# Mutating a minibinder against an OmpR/PhoB-type domain

The target was an OmpR/PhoB-type domain-containing protein from Sodalis glossinidius.

Target sequence: MQLIVLKKYIINDIIEFNADECVLVYIHTGDVTPLTLSTSRLLEYFVNSGGIILTRESLLENVWSKYGLTASGNNLNQYVSVLRRTLAGLGINNFIDTLPKVGFKLNPGVTITLPSDGEIAEHMPLVDHEKLSVVD

Starting binder sequence: PPALTQEQLLDLEDLEMEIYDLAGDILENAAQRDAKIAQLEAIFNRIGEAAAERFKAFRRSYQEAGPKASGPKLFDQIFEIVKALAQ

Modelled complex:
Amino acid sequence: MQLIVLKKYIINDIIEFNADECVLVYIHTGDVTPLTLSTSRLLEYFVNSGGIILTRESLLENVWSKYGLTASGNNLNQYVSVLRRTLAGLGINNFIDTLPKVGFKLNPGVTITLPSDGEIAEHMPLVDHEKLSVVD
Amino acid sequence: PPALTQEQLLDLEDLEMEIYDLAGDILENAAQRDAKIAQLEAIFNRIGEAAAERFKAFRRSYQEAGPKASGPKLFDQIFEIVKALAQ
Repeated sequence: MQLIVLKKYIINDIIEFNADECVLVYIHTGDVTPLTLSTSRLLEYFVNSGGIILTRESLLENVWSKYGLTASGNNLNQYVSVLRRTLAGLGINNFIDTLPKVGFKLNPGVTITLPSDGEIAEHMPLVDHEKLSVVD
Repeated sequence: PPALTQEQLLDLEDLEMEIYDLAGDILENAAQRDAKIAQLEAIFNRIGEAAAERFKAFRRSYQEAGPKASGPKLFDQIFEIVKALAQ
């Protein structure tokens, strides 16, 4: 029997993040905001961090390299910036603290909780690929 | 518009995290915008003339918008300046 772990998170009691579906759901309206695969993986890494400092190297490894993808440090800065922009539009301000030349961390004022039925999640075995570079 | 030199591109890379952090603060906190935009201007001036000229246009647009300034629009403008300079 395959163990299925639910990857759903509640952010500041207003947003449900479904990491497997790559979506944010505004809880009060049910409005859905889609994320790219890399943005979803980036957010997942942050919400599971417990607020520790995530170095630039650990972010590149855990969001891109372990999935066979490549990203530069500039790509990382852009992805973090876009994530911050997306969350602010949904009412989540100050999600990430920046530590110049070191990395990033989850702001300690952000609340991450699990849904009450989130102990078992359906795991999708399919691997989605996301292009990290944009052709000029 | 003039391009950055190789040395200036390295400076931009080193300061990019700070630039995006300031852009996020400008997006999220209207009360701090003037101060954060001034800090951002100082960074672009430090990088070089091409960066400073692109930011000068942004600053004029911000001043013209006045109380109608939009945090999301300001963020998007700063984001696009950095992308254009890094090309």

All structures and effects on binding here were computed predictions, not measurements.

## Candidate 1: E28A and F79L

Binder E28, on helix 1, formed a salt bridge with target R84, lay against N93 and hydrogen-bonded to the N94 backbone. Binder F79, on helix 4, rested on target Q78 and V82. The binder bearing E28A and F79L was predicted to stick worse than the starting design, which remained the baseline, the best design so far.

The candidate could not be placed reliably on the target. Both side chains had shrunk, probably giving up contacts, but their effects could not be separated.

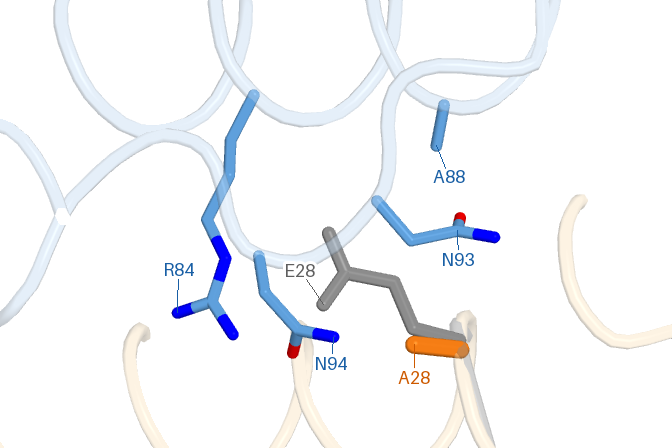
E28A overlaid on the baseline pose, with the old side chain gray, the new one orange and target R84, A88, N93 and N94 blue. In every panel, a dashed line is a polar contact in that particular model; only those that persist from model to model count as bonds in the text.

## Candidate 2: D76R

Binder D76 formed a salt bridge with target R85. Against the baseline, D76R was predicted to make a poorer binder.

No dependable complex emerged. Reversing the charge likely turned attraction to that arginine into repulsion.

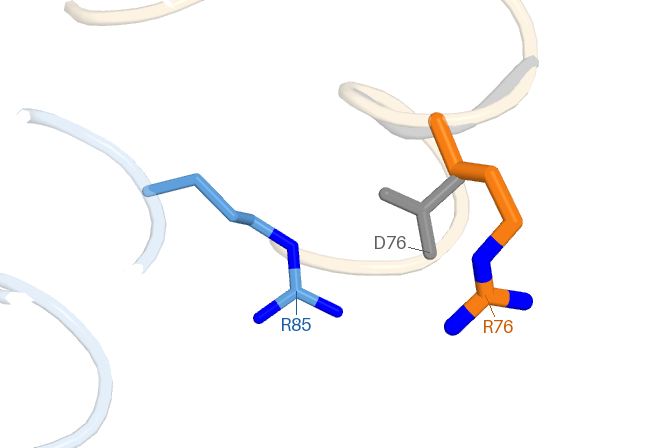
D76R overlaid on the baseline pose, beside target R85.

## Candidate 3: E16N and M17H

On helix 1, binder E16 hydrogen-bonded to target N77, while binder M17 nestled against target R56, T98, G103 and F104. Introducing E16N and M17H brought a decline in predicted binding.

The new contacts were uncertain. Asparagine may have been too short, or histidine too rigid and polar to replace methionine.

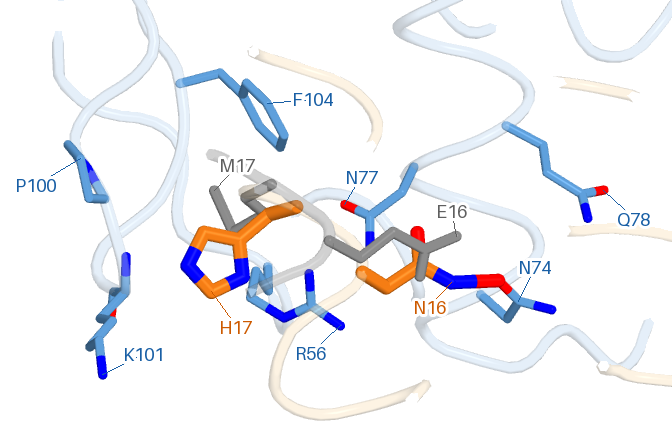
E16N and M17H among target R56, N74, N77, Q78, P100, K101 and F104.

## Candidate 4: E28M

E28M put methionine in place of the binder glutamate that touched target R84, N93 and N94. Predicted binding after this mutation was reduced.

The binder's position was left unresolved. Methionine can form neither the salt bridge nor a comparable hydrogen bond, and apparently nothing here made up for them.

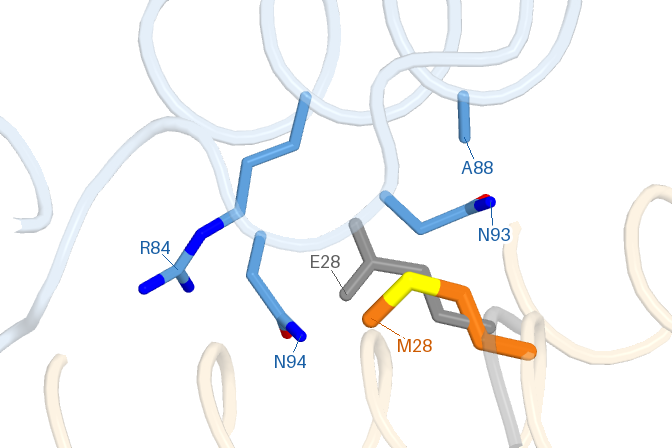
E28M near target R84, A88, N93 and N94.

## Candidate 5: G24I and E28M

This candidate combined E28M with G24I, one helical turn away, where the binder's glycine only grazed target R84. Its modelled hold on the target was stronger, and it became the baseline, carrying both mutations forward.

Binder I24 lay against target R84 and R85, and binder M28 touched target N93. Elsewhere, binder E16 gained a hydrogen bond to target N74, binder D25 lost its salt bridge to target R84, and binder L27 lost contact with target A88.

Since E28M alone had been unfavorable, the gain pointed to G24I. Isoleucine probably filled the space left by glycine, covering the hydrocarbon stems of the arginines, and may also have steadied the helix. G24I was never tried without E28M.

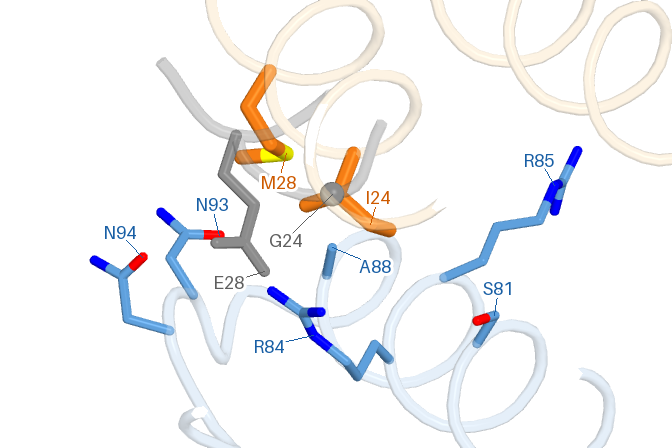
G24I and E28M with target S81, R84, R85, A88, N93 and N94.

## Candidate 6: A30P

Binder A30, on helix 2, had no consistent contact with the target. The computed outcome of A30P was no real change in binding, and the mutation was not kept.

Proline made no lasting contact either. It often disrupts helices, but this site apparently tolerated it.

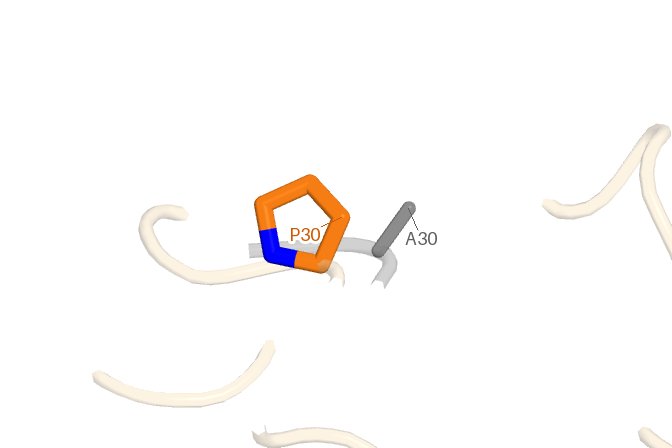
A30P, with no target residue close enough to draw.

## Candidate 7: L22I and F79Y

Binder L22 had no regular target partner, whereas binder F79 sat on target Q78 and V82. With L22I and F79Y, the binder was expected to stick far worse than the baseline.

No trustworthy arrangement was found. Either the tyrosine hydroxyl or isoleucine's lower helix propensity could have contributed, and this pair alone could not distinguish them.

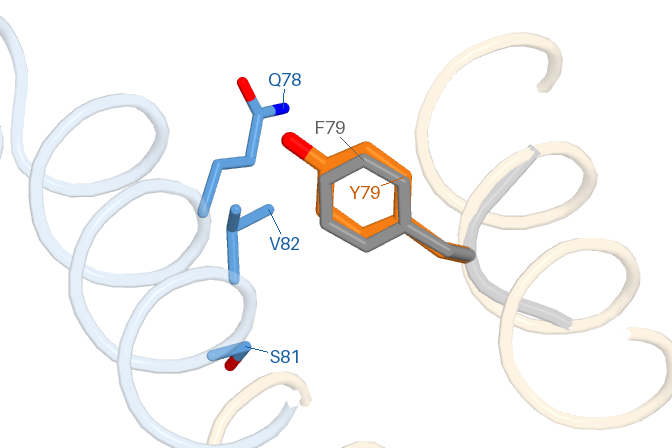
F79Y overlaid on the baseline pose, near target Q78, S81 and V82.

## Candidate 8: F79Y

F79Y alone added a hydroxyl to the binder ring that touched target Q78 and V82. It was predicted to leave a far poorer binder than the baseline.

The bound geometry was again uncertain, but F79Y sufficed for a large drop without L22I. The hydroxyl may have crowded the target helix or been buried without a hydrogen-bond partner.

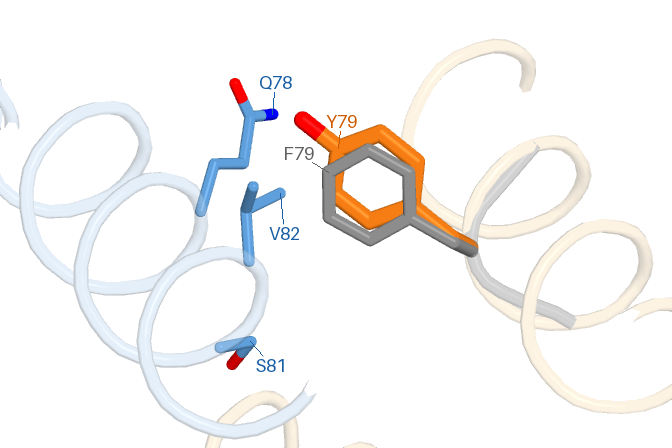
F79Y with target Q78, S81 and V82, shown on the baseline pose.

## Candidate 9: P72V and F79Y

Binder P72, on helix 4, only brushed target R85, and binder F79 met target Q78 and V82. Introducing P72V with F79Y gave a steep decline in computed binding.

No contacts could be assigned with confidence. Tyrosine alone could account for the result. P72V did not rescue it, and the valine's own effect remained unknown.

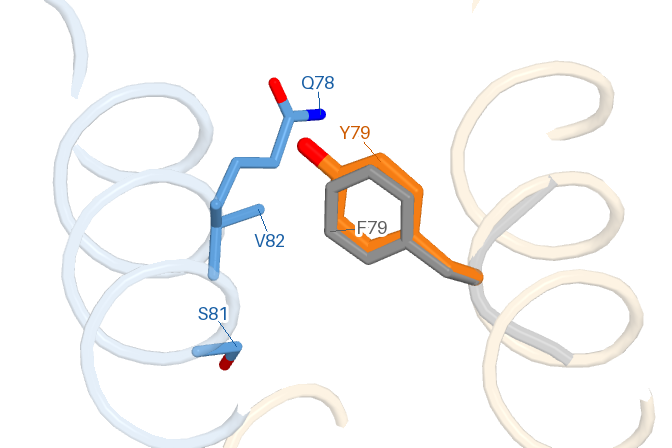
F79Y superimposed on the baseline pose, facing target Q78, S81 and V82.

## Candidate 10: F75D

Binder F75, on helix 4, leaned on target S81 and R85. Predicted binding after F75D was greatly reduced.

The modelling gave no reliable complex. Although an acid might seem suited to a nearby arginine, this position probably needed the ring's broad nonpolar surface. The new charge may also have repelled binder D76 next door.

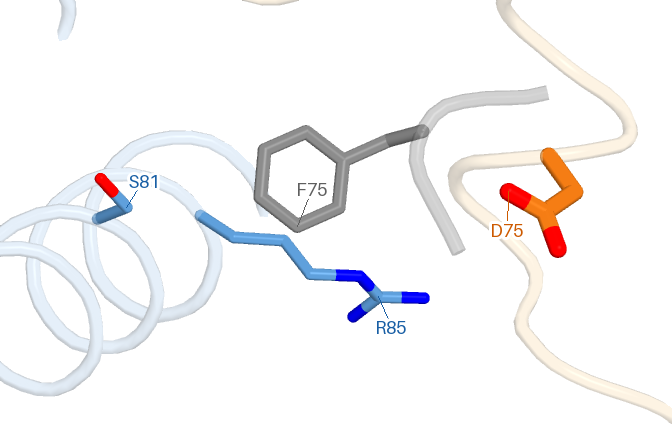
F75D overlaid on the baseline pose, beside target S81 and R85.

## Candidate 11: M17F and F79L

In this baseline, binder M17 touched target N77, T98 and F104, and binder F79 touched target Q78 and V82. In the variant with M17F and F79L, the predicted hold was far weaker.

Its placement was unclear. A rigid ring might not have fitted where methionine could bend, and leucine might have covered too little surface. Neither mutation was tried alone.

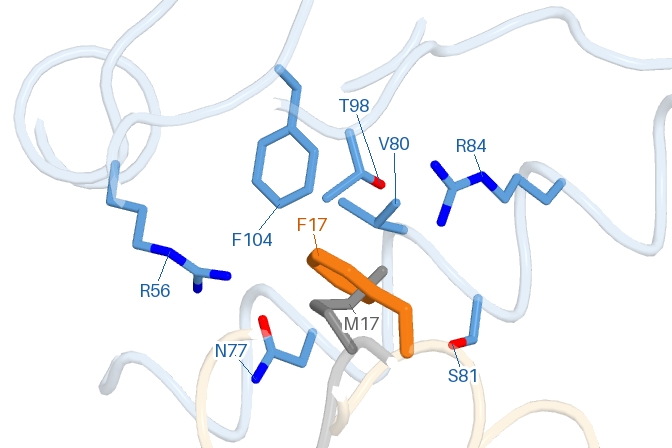
M17F among target R56, N77, V80, S81, R84, T98 and F104.

## Candidate 12: D76E

D76E lengthened the binder acid paired with target R85 by one methylene group. The predicted outcome was a large loss of binding.

There was no dependable structure to explain it. Together with D76R, the result suggested that reach mattered as well as charge, with aspartate positioning its carboxylate better.

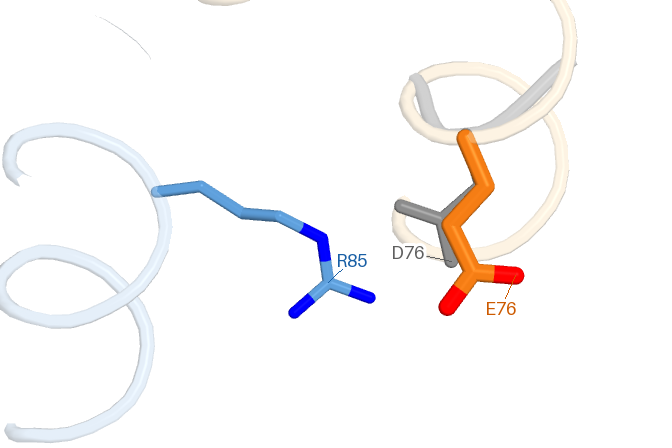
D76E overlaid on the baseline pose, next to target R85.

## Candidate 13: A86L

Binder A86, near the end of helix 4, made no persistent target contact. The binder bearing A86L was predicted to stick far better and became the baseline, now carrying G24I, E28M and A86L.

The leucine reached target N74. Over on helix 1, binder D11 gained a salt bridge to target K101, while binder E13 gained one to target R56 and settled against target G73. The longer side chain plausibly anchored this end of the binder, seating helix 1 where its acids could meet the target's basic residues.

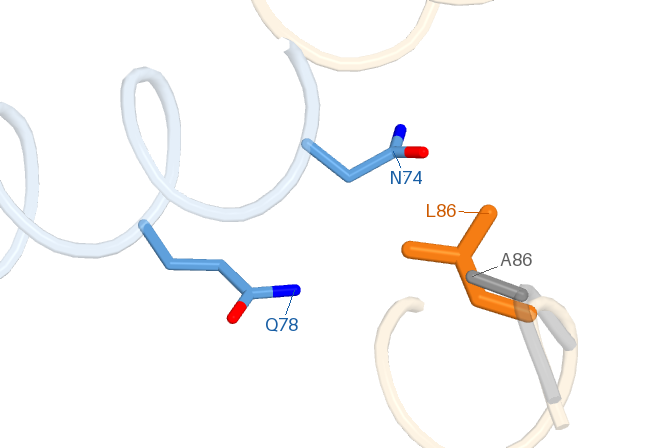
A86L beside target N74 and Q78.

## Candidate 14: E16M

Binder E16 now lay against target N74 and N77 and hydrogen-bonded to both. Against the baseline, E16M was predicted to make a much poorer binder.

Methionine only skimmed the asparagines. It had similar length but lacked the oxygens to accept their hydrogen bonds, which likely explained the loss.

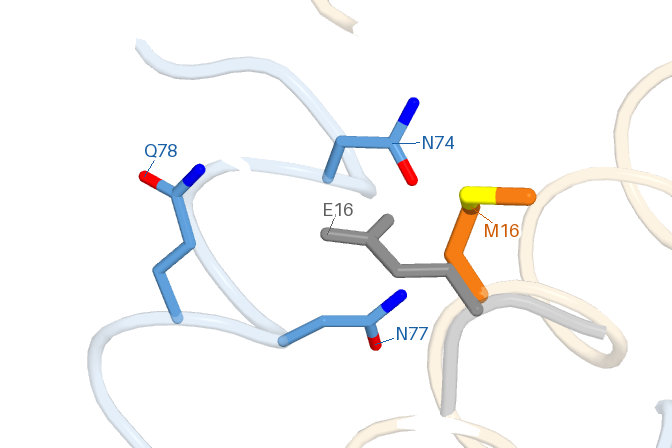
E16M with target N74, N77 and Q78.

## Candidate 15: E16Q

E16Q replaced the same binder carboxylate, between target N74 and N77, with a neutral amide. Introducing it produced a decline in modelled binding, smaller than with methionine.

Glutamine still touched both residues, hydrogen-bonding to target N77 and the N74 backbone, but binder M17 lost contact with target V80. Keeping polar contacts seemed to limit the damage, while glutamate's charge or bonding geometry probably fitted better.

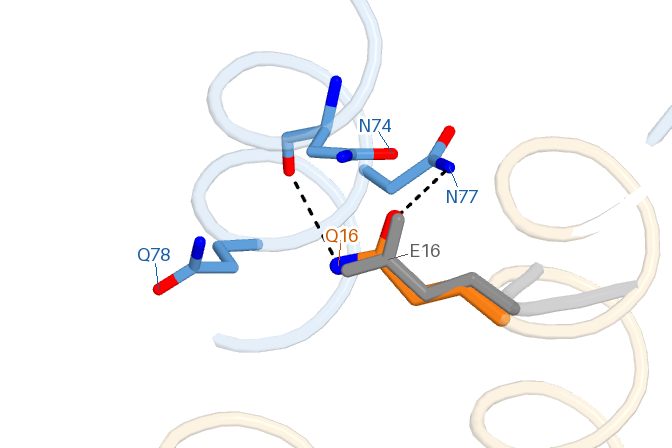
E16Q with target N74, N77 and Q78.

## Candidate 16: L86V

Binder L86 rested against target N74. Predicted binding after L86V was sharply reduced.

Valine still touched that asparagine, but binder D11 lost its salt bridge to target K101, and binder E13 lost its contacts with target R56 and G73. These were the distant gains that had accompanied A86L. Leucine's reach, which alanine and valine both lack, probably mattered for seating the binder.

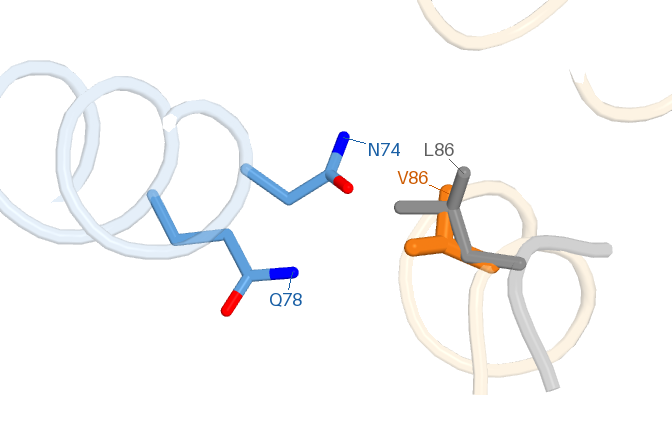
L86V near target N74 and Q78.

## Candidate 17: L27F

Binder L27, on helix 1, lay against target R85. In the L27F variant, the computed hold on the target was weaker.

Phenylalanine touched target R85, A88 and G89, yet binder D11 and E13 lost the same contacts as with L86V. The bulkier ring may have tilted the helix, gaining local contact at the expense of the other end.

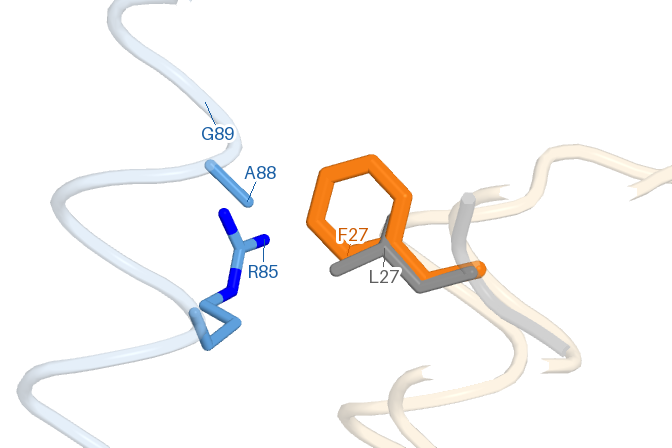
L27F with target R85, A88 and G89.

## Candidate 18: F79S

F79S exchanged the binder ring on target Q78 and V82 for a small polar side chain. The expected outcome was a large loss of binding.

No bound arrangement could be trusted. Serine probably left the target valine uncovered. Since tyrosine had also fared badly, the site seemed to need both bulk and a nonpolar tip.

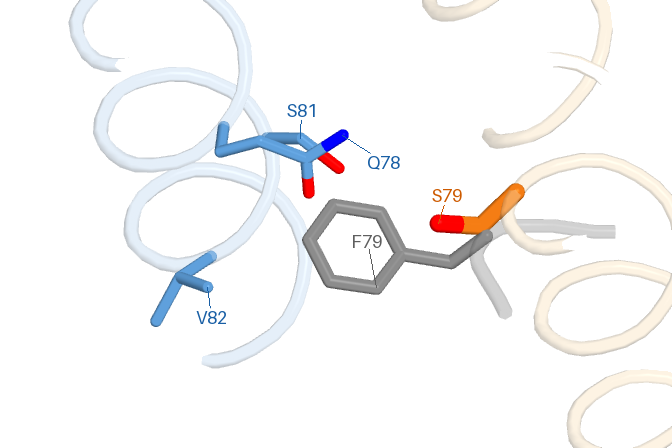
F79S near target Q78, S81 and V82.

## The design with G24I, E28M and A86L

The best design overall was candidate 13. It had a confidently modelled interface and was predicted to bind far better than the start.

Final binder sequence: PPALTQEQLLDLEDLEMEIYDLAIDILMNAAQRDAKIAQLEAIFNRIGEAAAERFKAFRRSYQEAGPKASGPKLFDQIFEIVKALLQ

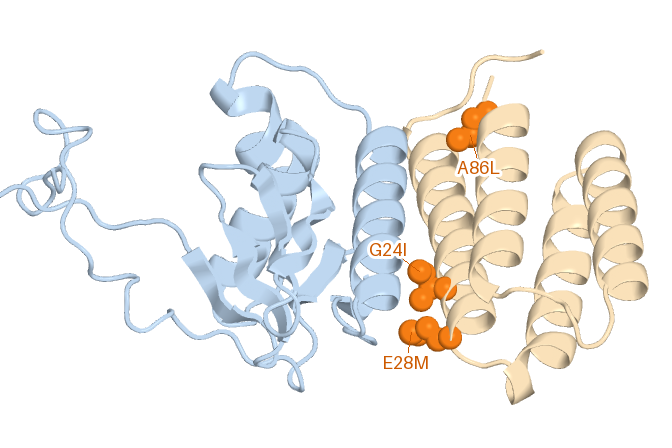
The whole final complex, with the target pale blue, the binder pale orange and the side chains from G24I, E28M and A86L as orange spheres.

## What this target wanted from a binder

The predictions favored an interface carried by binder helices 1 and 4, with nonpolar side chains along the target helix bearing N74 through R85. They preferred phenylalanine at binder positions 75 and 79, isoleucine at 24, and leucine at 27 and 86. Binder M17 and Y20 also lay on this surface, although the first was never mutated alone and the second was never mutated.

Around that core, they favored well-placed acids: binder E16 for hydrogen bonds to target N74 and N77, and the shorter binder D76 for target R85. Binder D11 and D14 paired with target K101, binder E13 with target R56, and binder D21 with target R84, though none of these was varied. Giving up binder E28 was tolerated only alongside G24I.

The predictions argued against polar replacements at binder positions 75 and 79, a longer or positive side chain at 76, a neutral one at 16, a shorter one at 86 and a bulkier one at 27. They favored added nonpolar contact where the binder had only glycine or alanine facing the target, and close preservation of shape and charge where side chains already fitted.